# Side-chain variants of an antibody Fv against a bacterial glutaredoxin

A tyrosine just ahead of the active-site cysteines marked the antibody's site on bacterial glutaredoxin, a small thiol-disulfide redox protein. The structures and effects reported here were all computed with a structure prediction model, and real binding may differ.

Target sequence: MAKVLTYTVDYCPYCKKAKALLRDKGVDFEDIDITANEDEMREKLSGITGGRTTVPQIFINGVHVGGYTDLKALNDSGKLDEMLAQ

Starting Fv: VH: EVQLVQSGAEVKKPGSSVKVSCKASGGSFRRNGYSWVRQAPGQGLEWMGVIVIKFGTTDYAQKFQGRVTITADESTSTAYMELSSLRSEDTAVYYCARGSRESGPNALAYWGQGTLVTVSS VL: NFMLTQPHSVSESPGKTVTISCTRSSGSFGYAHAQWYQQRPGSAPTTVIYRNSNRPSGVPDRFSGSIDSSSNSASLTISGLKTEDEADYYCQSEDDSSFYAVFGGGTKLTVL

A model of the two together, with the target as the first chain:
């Protein structure tokens, strides 16, 4: 079973879209909502993504996938289903 | 303390437009979502739409799509709702409302006092 | 998109407990959470419950909220009813993928 992790803020439209896409796939994911301590957590994101401070950021089995645009591209190509099956 | 102060009551003719303002004080204007909710006499609350300020993202109820425009002016910390092609059925009290960091942008923690818009011939 | 259905009215005696239901037609309260608002005649609405079960500061603990995943419903429960609780109550929720939102039709609570 794939382990999926998201970093999001509650006012971000692409965060809502990313989570909805994962839910539509039937994926059980852990969402880390960073809204309450956003400035500090965006710095942490830079460290774990190699320089990205934006949201959403998605990890599948510990592998950084990127943001919503990256997730959507993987889904549209069928690659996401392959990653989730591992 | 968050306060939402709306513009005063208006009387309008059918076919015209109305623009209601909602000035926010306290808290961060940029990081919030501002919603507009109306209530016709004797009726329930009706969600009209929302703007999420930082992204400029809007969502509107289907019923108002094409007639409603929600905007914001960050320099004055003011959100606006404009409703065009007014009809008598648009007579209502119009509320602005705002989420919080704890509740999210559309879990409306703070409400304006309401603005009565009367549409009559 | 989705609808929220509430009973038109409920009534109960002072000191008793009332529960107001809100059923969601599609999507899930587990994801998109329920909010509850109180509106007394002539007043703007106020928030009594957000995110299914949380009370804003100043709302008495006799107000509580819950969800039932099996029926996709939310409930507002008011114990120790007081005459000042007589008001209209609205549930509200948003879409899973956008900030689009819906109010229920409202429930008139009569305290007799």
């Amino acid at each position: 079973m794939a382990k999926v992790l998201t970093y999001t803020v509650d006012y971000c439209p692409y965060c809502k879209k990313a989570k909805a896409l994962l839910r539509d796939k039937g994926v059980d994911f852990e969402d880390i909502d960073i809204t309450a301590n956003e400035d500090e957590m965006r710095e942490k994101l830079s460290g774990i993504t190699g320089g990205r401070t934006t949201v959403p950021q998605i990890f599948i089995n510990g592998v950084h996938v990127g943001g919503y645009t990256d997730l959507k591209a993987l889904n549209d190509s069928g690659k996401l289903d392959e990653m989730l099956a591992q | 303390e968050v306060q939402l102060v709306q513009s005063g009551a208006e009387v309008k003719k059918p076919g015209s437009s109305v623009k209601v303002s909602c000035k926010a004080s306290g808290g961060s204007f940029r990081r919030n979502g501002y919603s507009w909710v109306r209530q016709a006499p004797g009726q329930g609350l009706e969600w009209m739409g929302v703007i999420v300020i930082k992204f400029g993202t809007t969502d509107y109820a289907q019923k108002f799509q094409g007639r409603v425009t929600i905007t914001a002016d960050e320099s004055t910390s003011t959100a606006y709702m404009e409703l065009s092609s007014l009809r008598s059925e648009d007579t209502a009290v119009y509320y602005c409302a705002r989420g919080s960091r704890e509740s999210g942008p559309n879990a409306l923690a703070y409400w304006g006092q309401g603005t009565l818009v009367t549409v009559s011939s | 998109n989705f609808m929220l259905t509430q009973p038109h009215s409920v009534s109960e005696s002072p000191g008793k407990t009332v529960t107001i239901s809100c059923t969601r037609s599609s999507g899930s309260f587990g994801y998109a959470h329920a909010q509850w608002y109180q509106q007394r005649p002539g007043s703007a609405p106020t928030t009594v419950i957000y995110r299914n079960s949380n009370r804003p500061s100043g709302v008495p603990d006799r107000f509580s909220g819950s969800i039932d995943s099996s029926s996709n419903s939310a409930s507002l429960t008011i114990s120790g009813l007081k005459t000042e609780d007589e008001a209209d109550y609205y549930c509200q929720s948003e879409d899973d993928s956008s900030f689009y939102a819906v109010f229920g039709g409202g429930t008139k609570l009569t305290v007799l």

Residues were numbered sequentially along each chain, with antibody residues labelled heavy or light. In the starting complex, target Y11 was surrounded by heavy V52, K54, F55 and P105 and by light F99. On one flank, heavy R31 paired with target E38 and D39. On the other, the light chain met the target helix bearing P13, K16 and R23.

## 1. Light Y31W

Light Y31, in CDR-L1, rested against target R23 and was swapped for tryptophan. The variant was predicted to keep its affinity. The larger ring made the same contact, suggesting that tyrosine already offered the arginine enough aromatic surface. The starting design remained the running best.

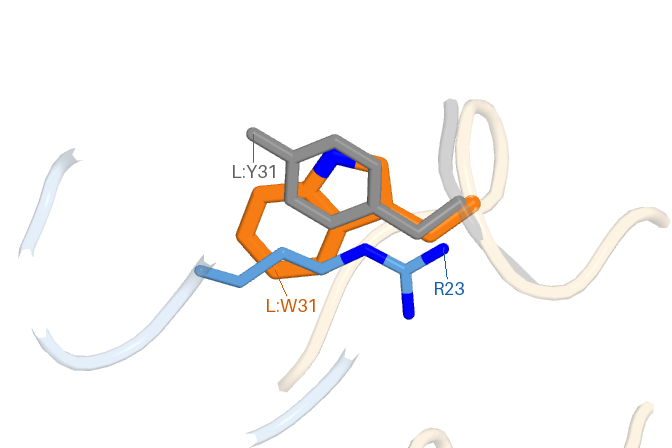
Light Y31W beside target R23, with the old side chain gray, the new one orange and the target blue. Here and below, any dashes link polar atoms that lie close in one sampled model; the discussion ignores those that don't recur across predictions.

## 2. Light F99I

Light F99, in CDR-L3, lay against target Y11, C12, P13 and K16. Swapping it for isoleucine was computed to be unfavorable. The new residue could not be placed reliably, although a shorter, branched side chain would plausibly cover less of this patch than a flat ring.

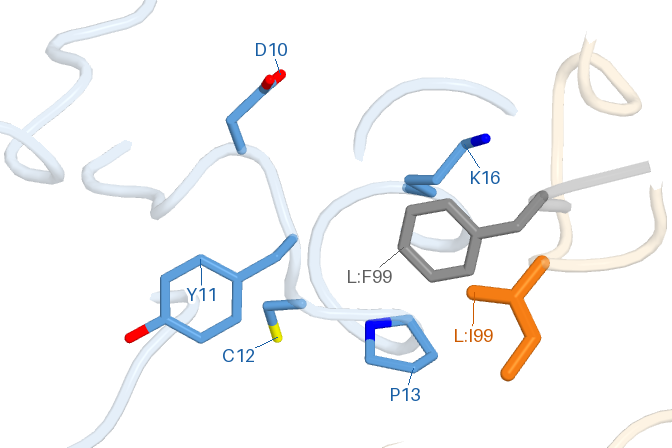
Light F99I with target D10, Y11, C12, P13 and K16.

## 3. Heavy T57Y

Heavy T57, in CDR-H2, only grazed target P13. In terms of predicted binding, T57Y made the binder superior to the running best, and it was carried forward. The tyrosine settled against P13, while heavy P105 lost contact with target D10. Aromatic rings associate well with proline, which probably explained the gain.

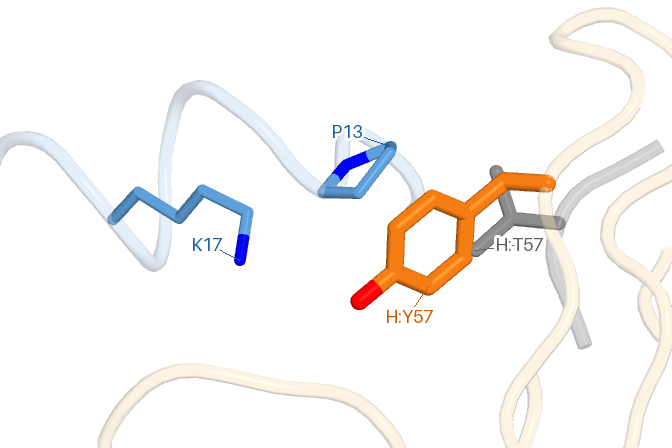
Heavy T57Y with target P13 and K17.

## 4. Heavy R31G

Heavy R31, in CDR-H1, formed salt bridges with target E38 and D39. The R31G variant kept its modelled affinity and was not adopted. Glycine gave up the bridges and merely brushed target Y11. The ion pairs apparently added little net benefit in this design, as is common where water competes for charged groups.

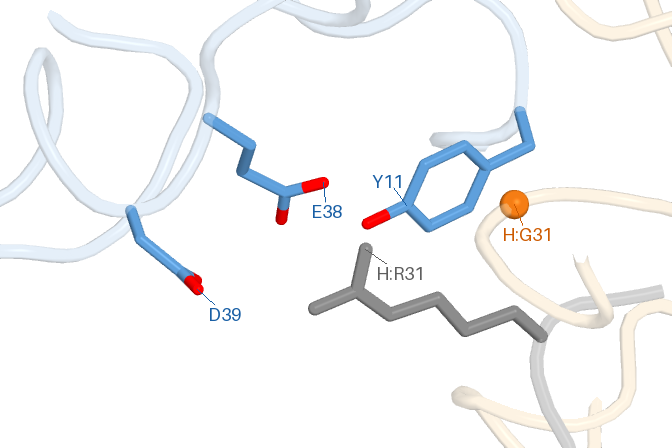
Heavy R31G with target Y11, E38 and D39.

## 5. Light F99N

Asparagine replaced light F99, whose ring spanned target Y11, C12, P13 and K16. The swap was predicted to be strongly unfavorable. No trustworthy arrangement emerged, but a small polar amide was presumably a poor substitute for a broad nonpolar face.

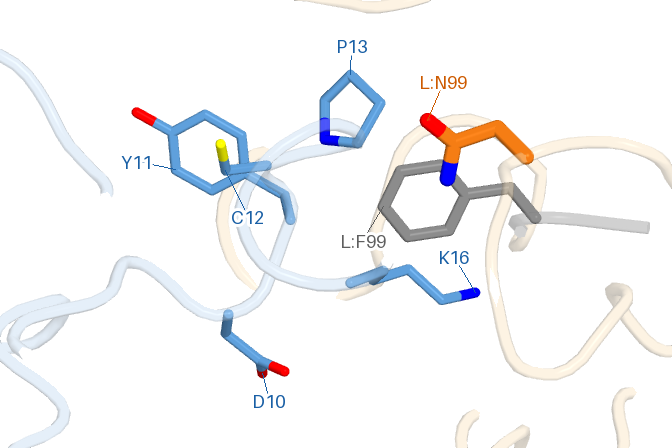
Light F99N with target D10, Y11, C12, P13 and K16.

## 6. Light F99D

The same light-chain ring, lying across target Y11 to P13 and K16, was swapped for aspartate. This left the binder far inferior to the running best in expected binding. The geometry was again uncertain. Any attraction to K16 was probably outweighed by the lost ring and the cost of burying a charge.

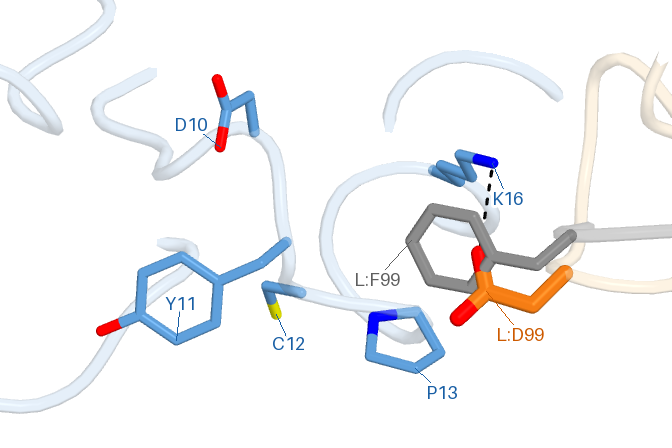
Light F99D with target D10, Y11, C12, P13 and K16.

## 7. Light F99L

Leucine took the place of light F99 against target Y11, C12, P13 and K16. The variant was predicted to lose affinity. Leucine reached only P13, which suggested that hydrophobicity was insufficient without the breadth of the ring.

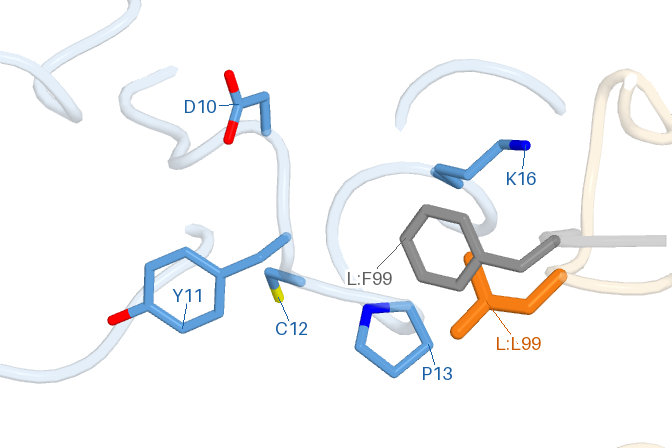
Light F99L with target D10, Y11, C12, P13 and K16.

## 8. Heavy R31K

Heavy R31, the partner of target E38 and D39, was swapped for lysine. No appreciable effect on binding was computed, and arginine stayed. Lysine retained the bridge to E38 and leaned on target Y11, but no longer paired with D39. Like glycine, it implied that the exact pattern of ion pairs mattered little here.

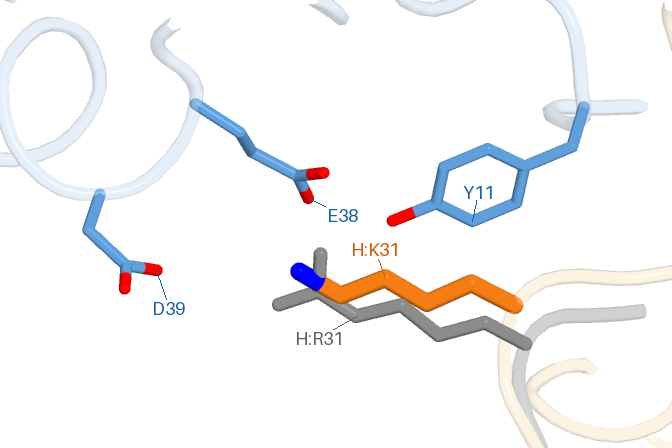
Heavy R31K with target Y11, E38 and D39.

## 9. Heavy G104Y

Heavy G104, in CDR-H3, made only marginal contact with target D10. In modelled binding, G104Y was on par with the running best, and it was set aside. The tyrosine lay against D10 and formed a backbone hydrogen bond to it. Heavy S103 also gained a backbone hydrogen bond to D10, and light R51 a salt bridge to target D33. The contacts did not explain why these additions brought no benefit.

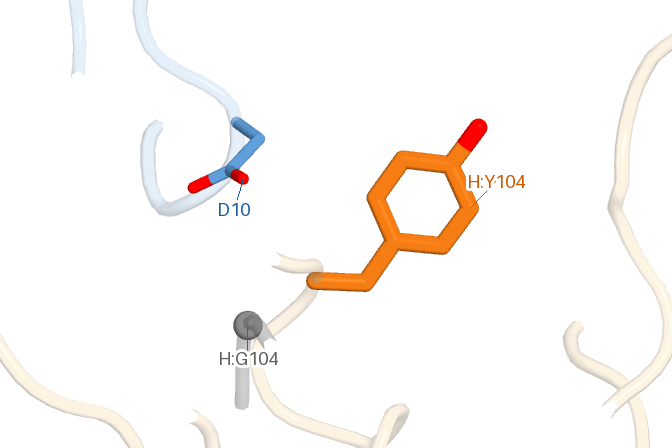
Heavy G104Y with target D10.

## 10. Light D95L

Light D95, in CDR-L3, held target K16 through a backbone hydrogen bond. The D95L variant gained predicted affinity and became the running best. Leucine kept that bond, while the backbone bond from light S98 to K16 disappeared, so the contacts did not account for the gain. One possibility was that removing a charge between light E94 and D96 eased repulsion within the loop.

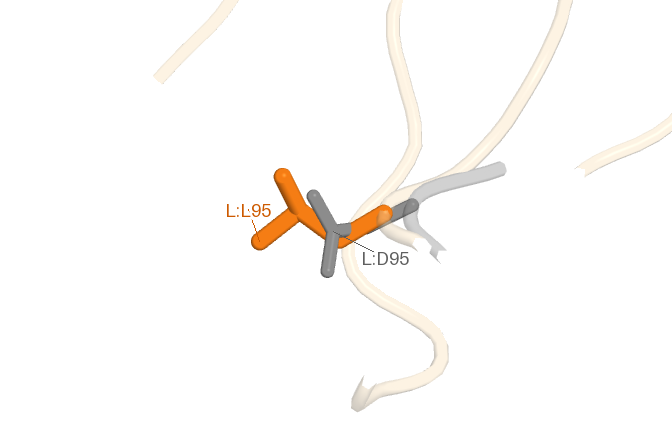
Light D95L, with no target residue near enough to be drawn.

## 11. Heavy Y57F

Heavy Y57, which rested on target P13, was swapped for phenylalanine. The prediction was unfavorable. The ring still met P13, so the loss pointed to a role for the hydroxyl, perhaps in keeping the ring's edge compatible with water. No specific partner for it was evident.

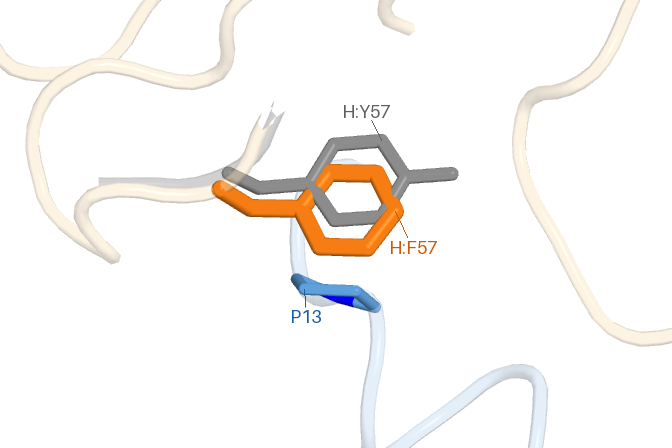
Heavy Y57F with target P13.

## 12. Heavy F55T

Heavy F55, in CDR-H2, covered target Y11, C12 and P13. With threonine there, the binder was expected to be inferior to the running best. Threonine touched only Y11. Heavy K54 gained a hydrogen bond to that tyrosine, while heavy R31 lost a contact with it. Uncovering C12 and P13 likely cost more than the new bond returned.

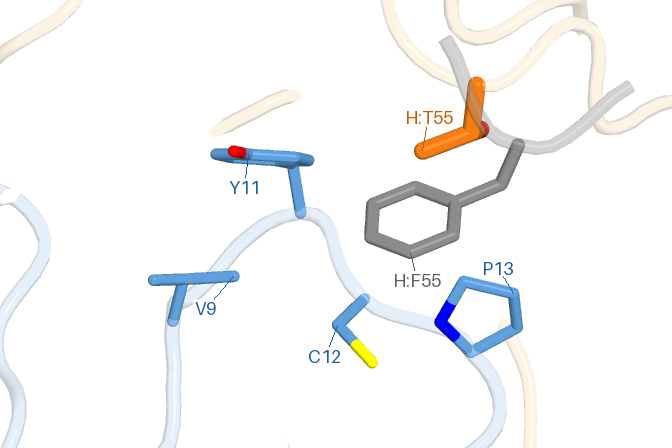
Heavy F55T with target V9, Y11, C12 and P13.

## 13. Heavy S103G

Heavy S103, in CDR-H3, scarcely reached target D10. The S103G variant showed a large gain in computed affinity and was carried forward. Glycine remained just as peripheral, but heavy R31 now lay closely against target E38, and heavy F55 extended to target V9. The benefit was probably indirect: glycine permits backbone angles that serine disfavors, and it may have let the neighboring loops seat better.

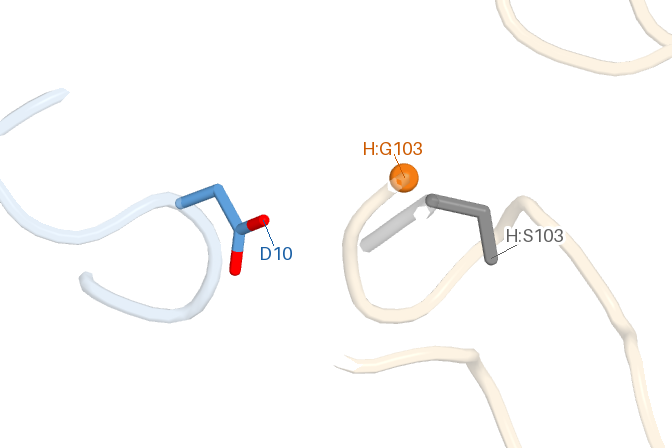
Heavy S103G with target D10.

## 14. Heavy R31F

Heavy R31 now rested against target Y11 and E38 and formed salt bridges with E38 and D39. Swapping it for phenylalanine was modelled as strongly unfavorable. The ring kept only the Y11 contact. Heavy V52 parted from Y11, heavy F55 traded target V9 for Y14, and heavy R101 lost its hydrogen bond to the backbone of target T35.

Because glycine had been tolerated, lost charge alone was an unlikely explanation. A bulky nonpolar ring beside the acidic patch may have displaced its neighbors, or the position may have become more demanding after the intervening swaps.

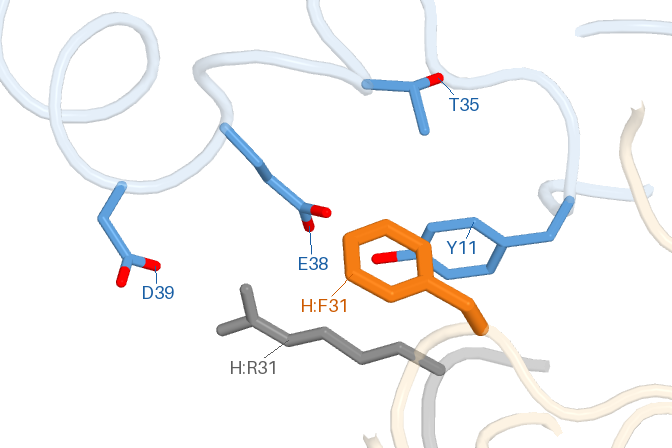
Heavy R31F with target Y11, T35, E38 and D39.

## 15. Light F99Y

Light F99, still against target Y11, C12, P13 and K16, was swapped for tyrosine. Predicted binding was inferior to that of the running best. Tyrosine formed a hydrogen bond to the Y11 backbone, and heavy S100 gained a backbone hydrogen bond to Y11. However, the ring lost C12, and heavy R31 lost its close fit against target Y11 and E38 along with its bridge to D39. Making room for the hydroxyl seemingly disturbed the wider interface.

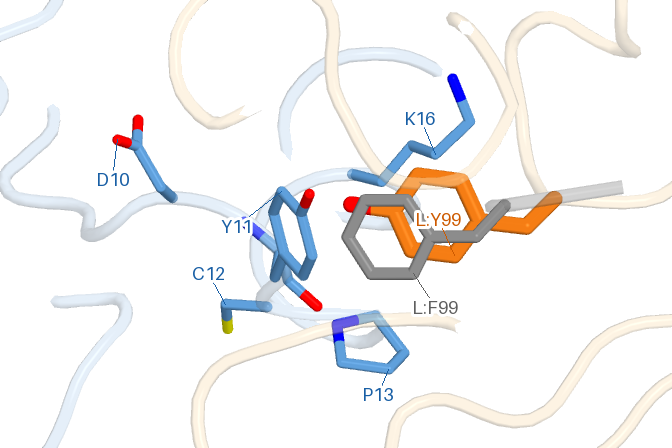
Light F99Y with target D10, Y11, C12, P13 and K16.

## 16. Light E94Q

Light E94, in CDR-L3, formed a salt bridge with target K16. The E94Q variant was expected to keep its affinity, and the running best stood. Glutamine made only glancing contact with K16, so this ion pair also appeared dispensable.

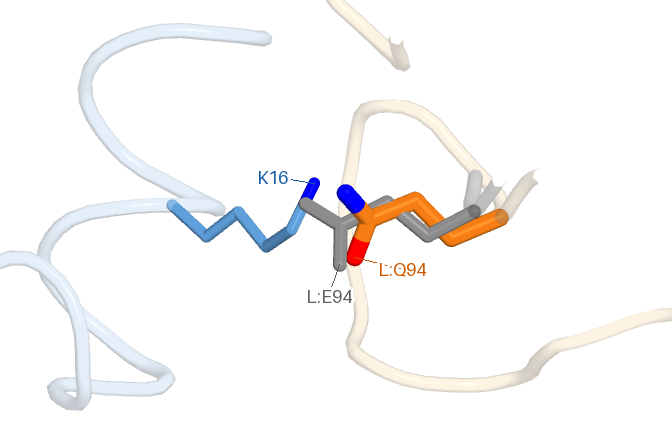
Light E94Q with target K16.

## The final design and the preferences of the site

The best design combined heavy T57Y, light D95L and heavy S103G. It was predicted to bind far better than the start, and its interface was modelled with confidence.

Final Fv: VH: EVQLVQSGAEVKKPGSSVKVSCKASGGSFRRNGYSWVRQAPGQGLEWMGVIVIKFGYTDYAQKFQGRVTITADESTSTAYMELSSLRSEDTAVYYCARGSREGGPNALAYWGQGTLVTVSS VL: NFMLTQPHSVSESPGKTVTISCTRSSGSFGYAHAQWYQQRPGSAPTTVIYRNSNRPSGVPDRFSGSIDSSSNSASLTISGLKTEDEADYYCQSELDSSFYAVFGGGTKLTVL

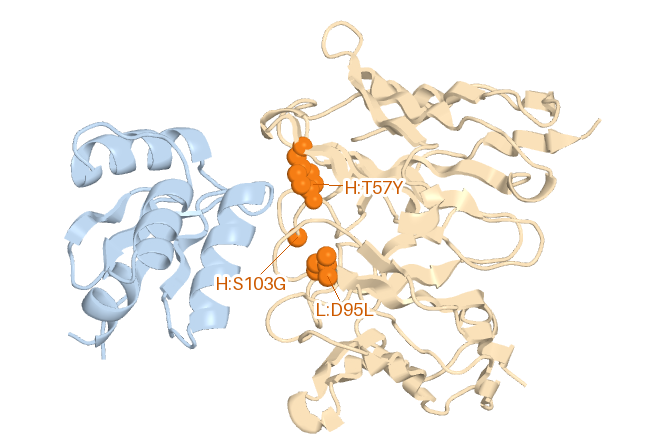
The final complex, with the target pale blue, the binder pale orange and the side chains that differ from the start as orange spheres.

The predictions favored aromatic cover over target Y11, C12 and P13. At light 99, phenylalanine outperformed leucine, isoleucine and tyrosine, and far outperformed asparagine and aspartate. Heavy 55 preferred phenylalanine to threonine, while heavy 57 preferred tyrosine to both threonine and phenylalanine. Around this core, glycine at heavy 103 and leucine at light 95 were favored, probably through their effects on the loops.

The flanks were more permissive. Light 31 accepted a larger ring, light 94 a neutral amide, and heavy 31, in an earlier background, lysine or glycine. Extra contacts from tyrosine at heavy 104 brought no advantage. Overall, the predictions favored keeping the central rings and avoiding, above all, a small polar or acidic residue at light 99 or phenylalanine at heavy 31, beside target E38 and D39.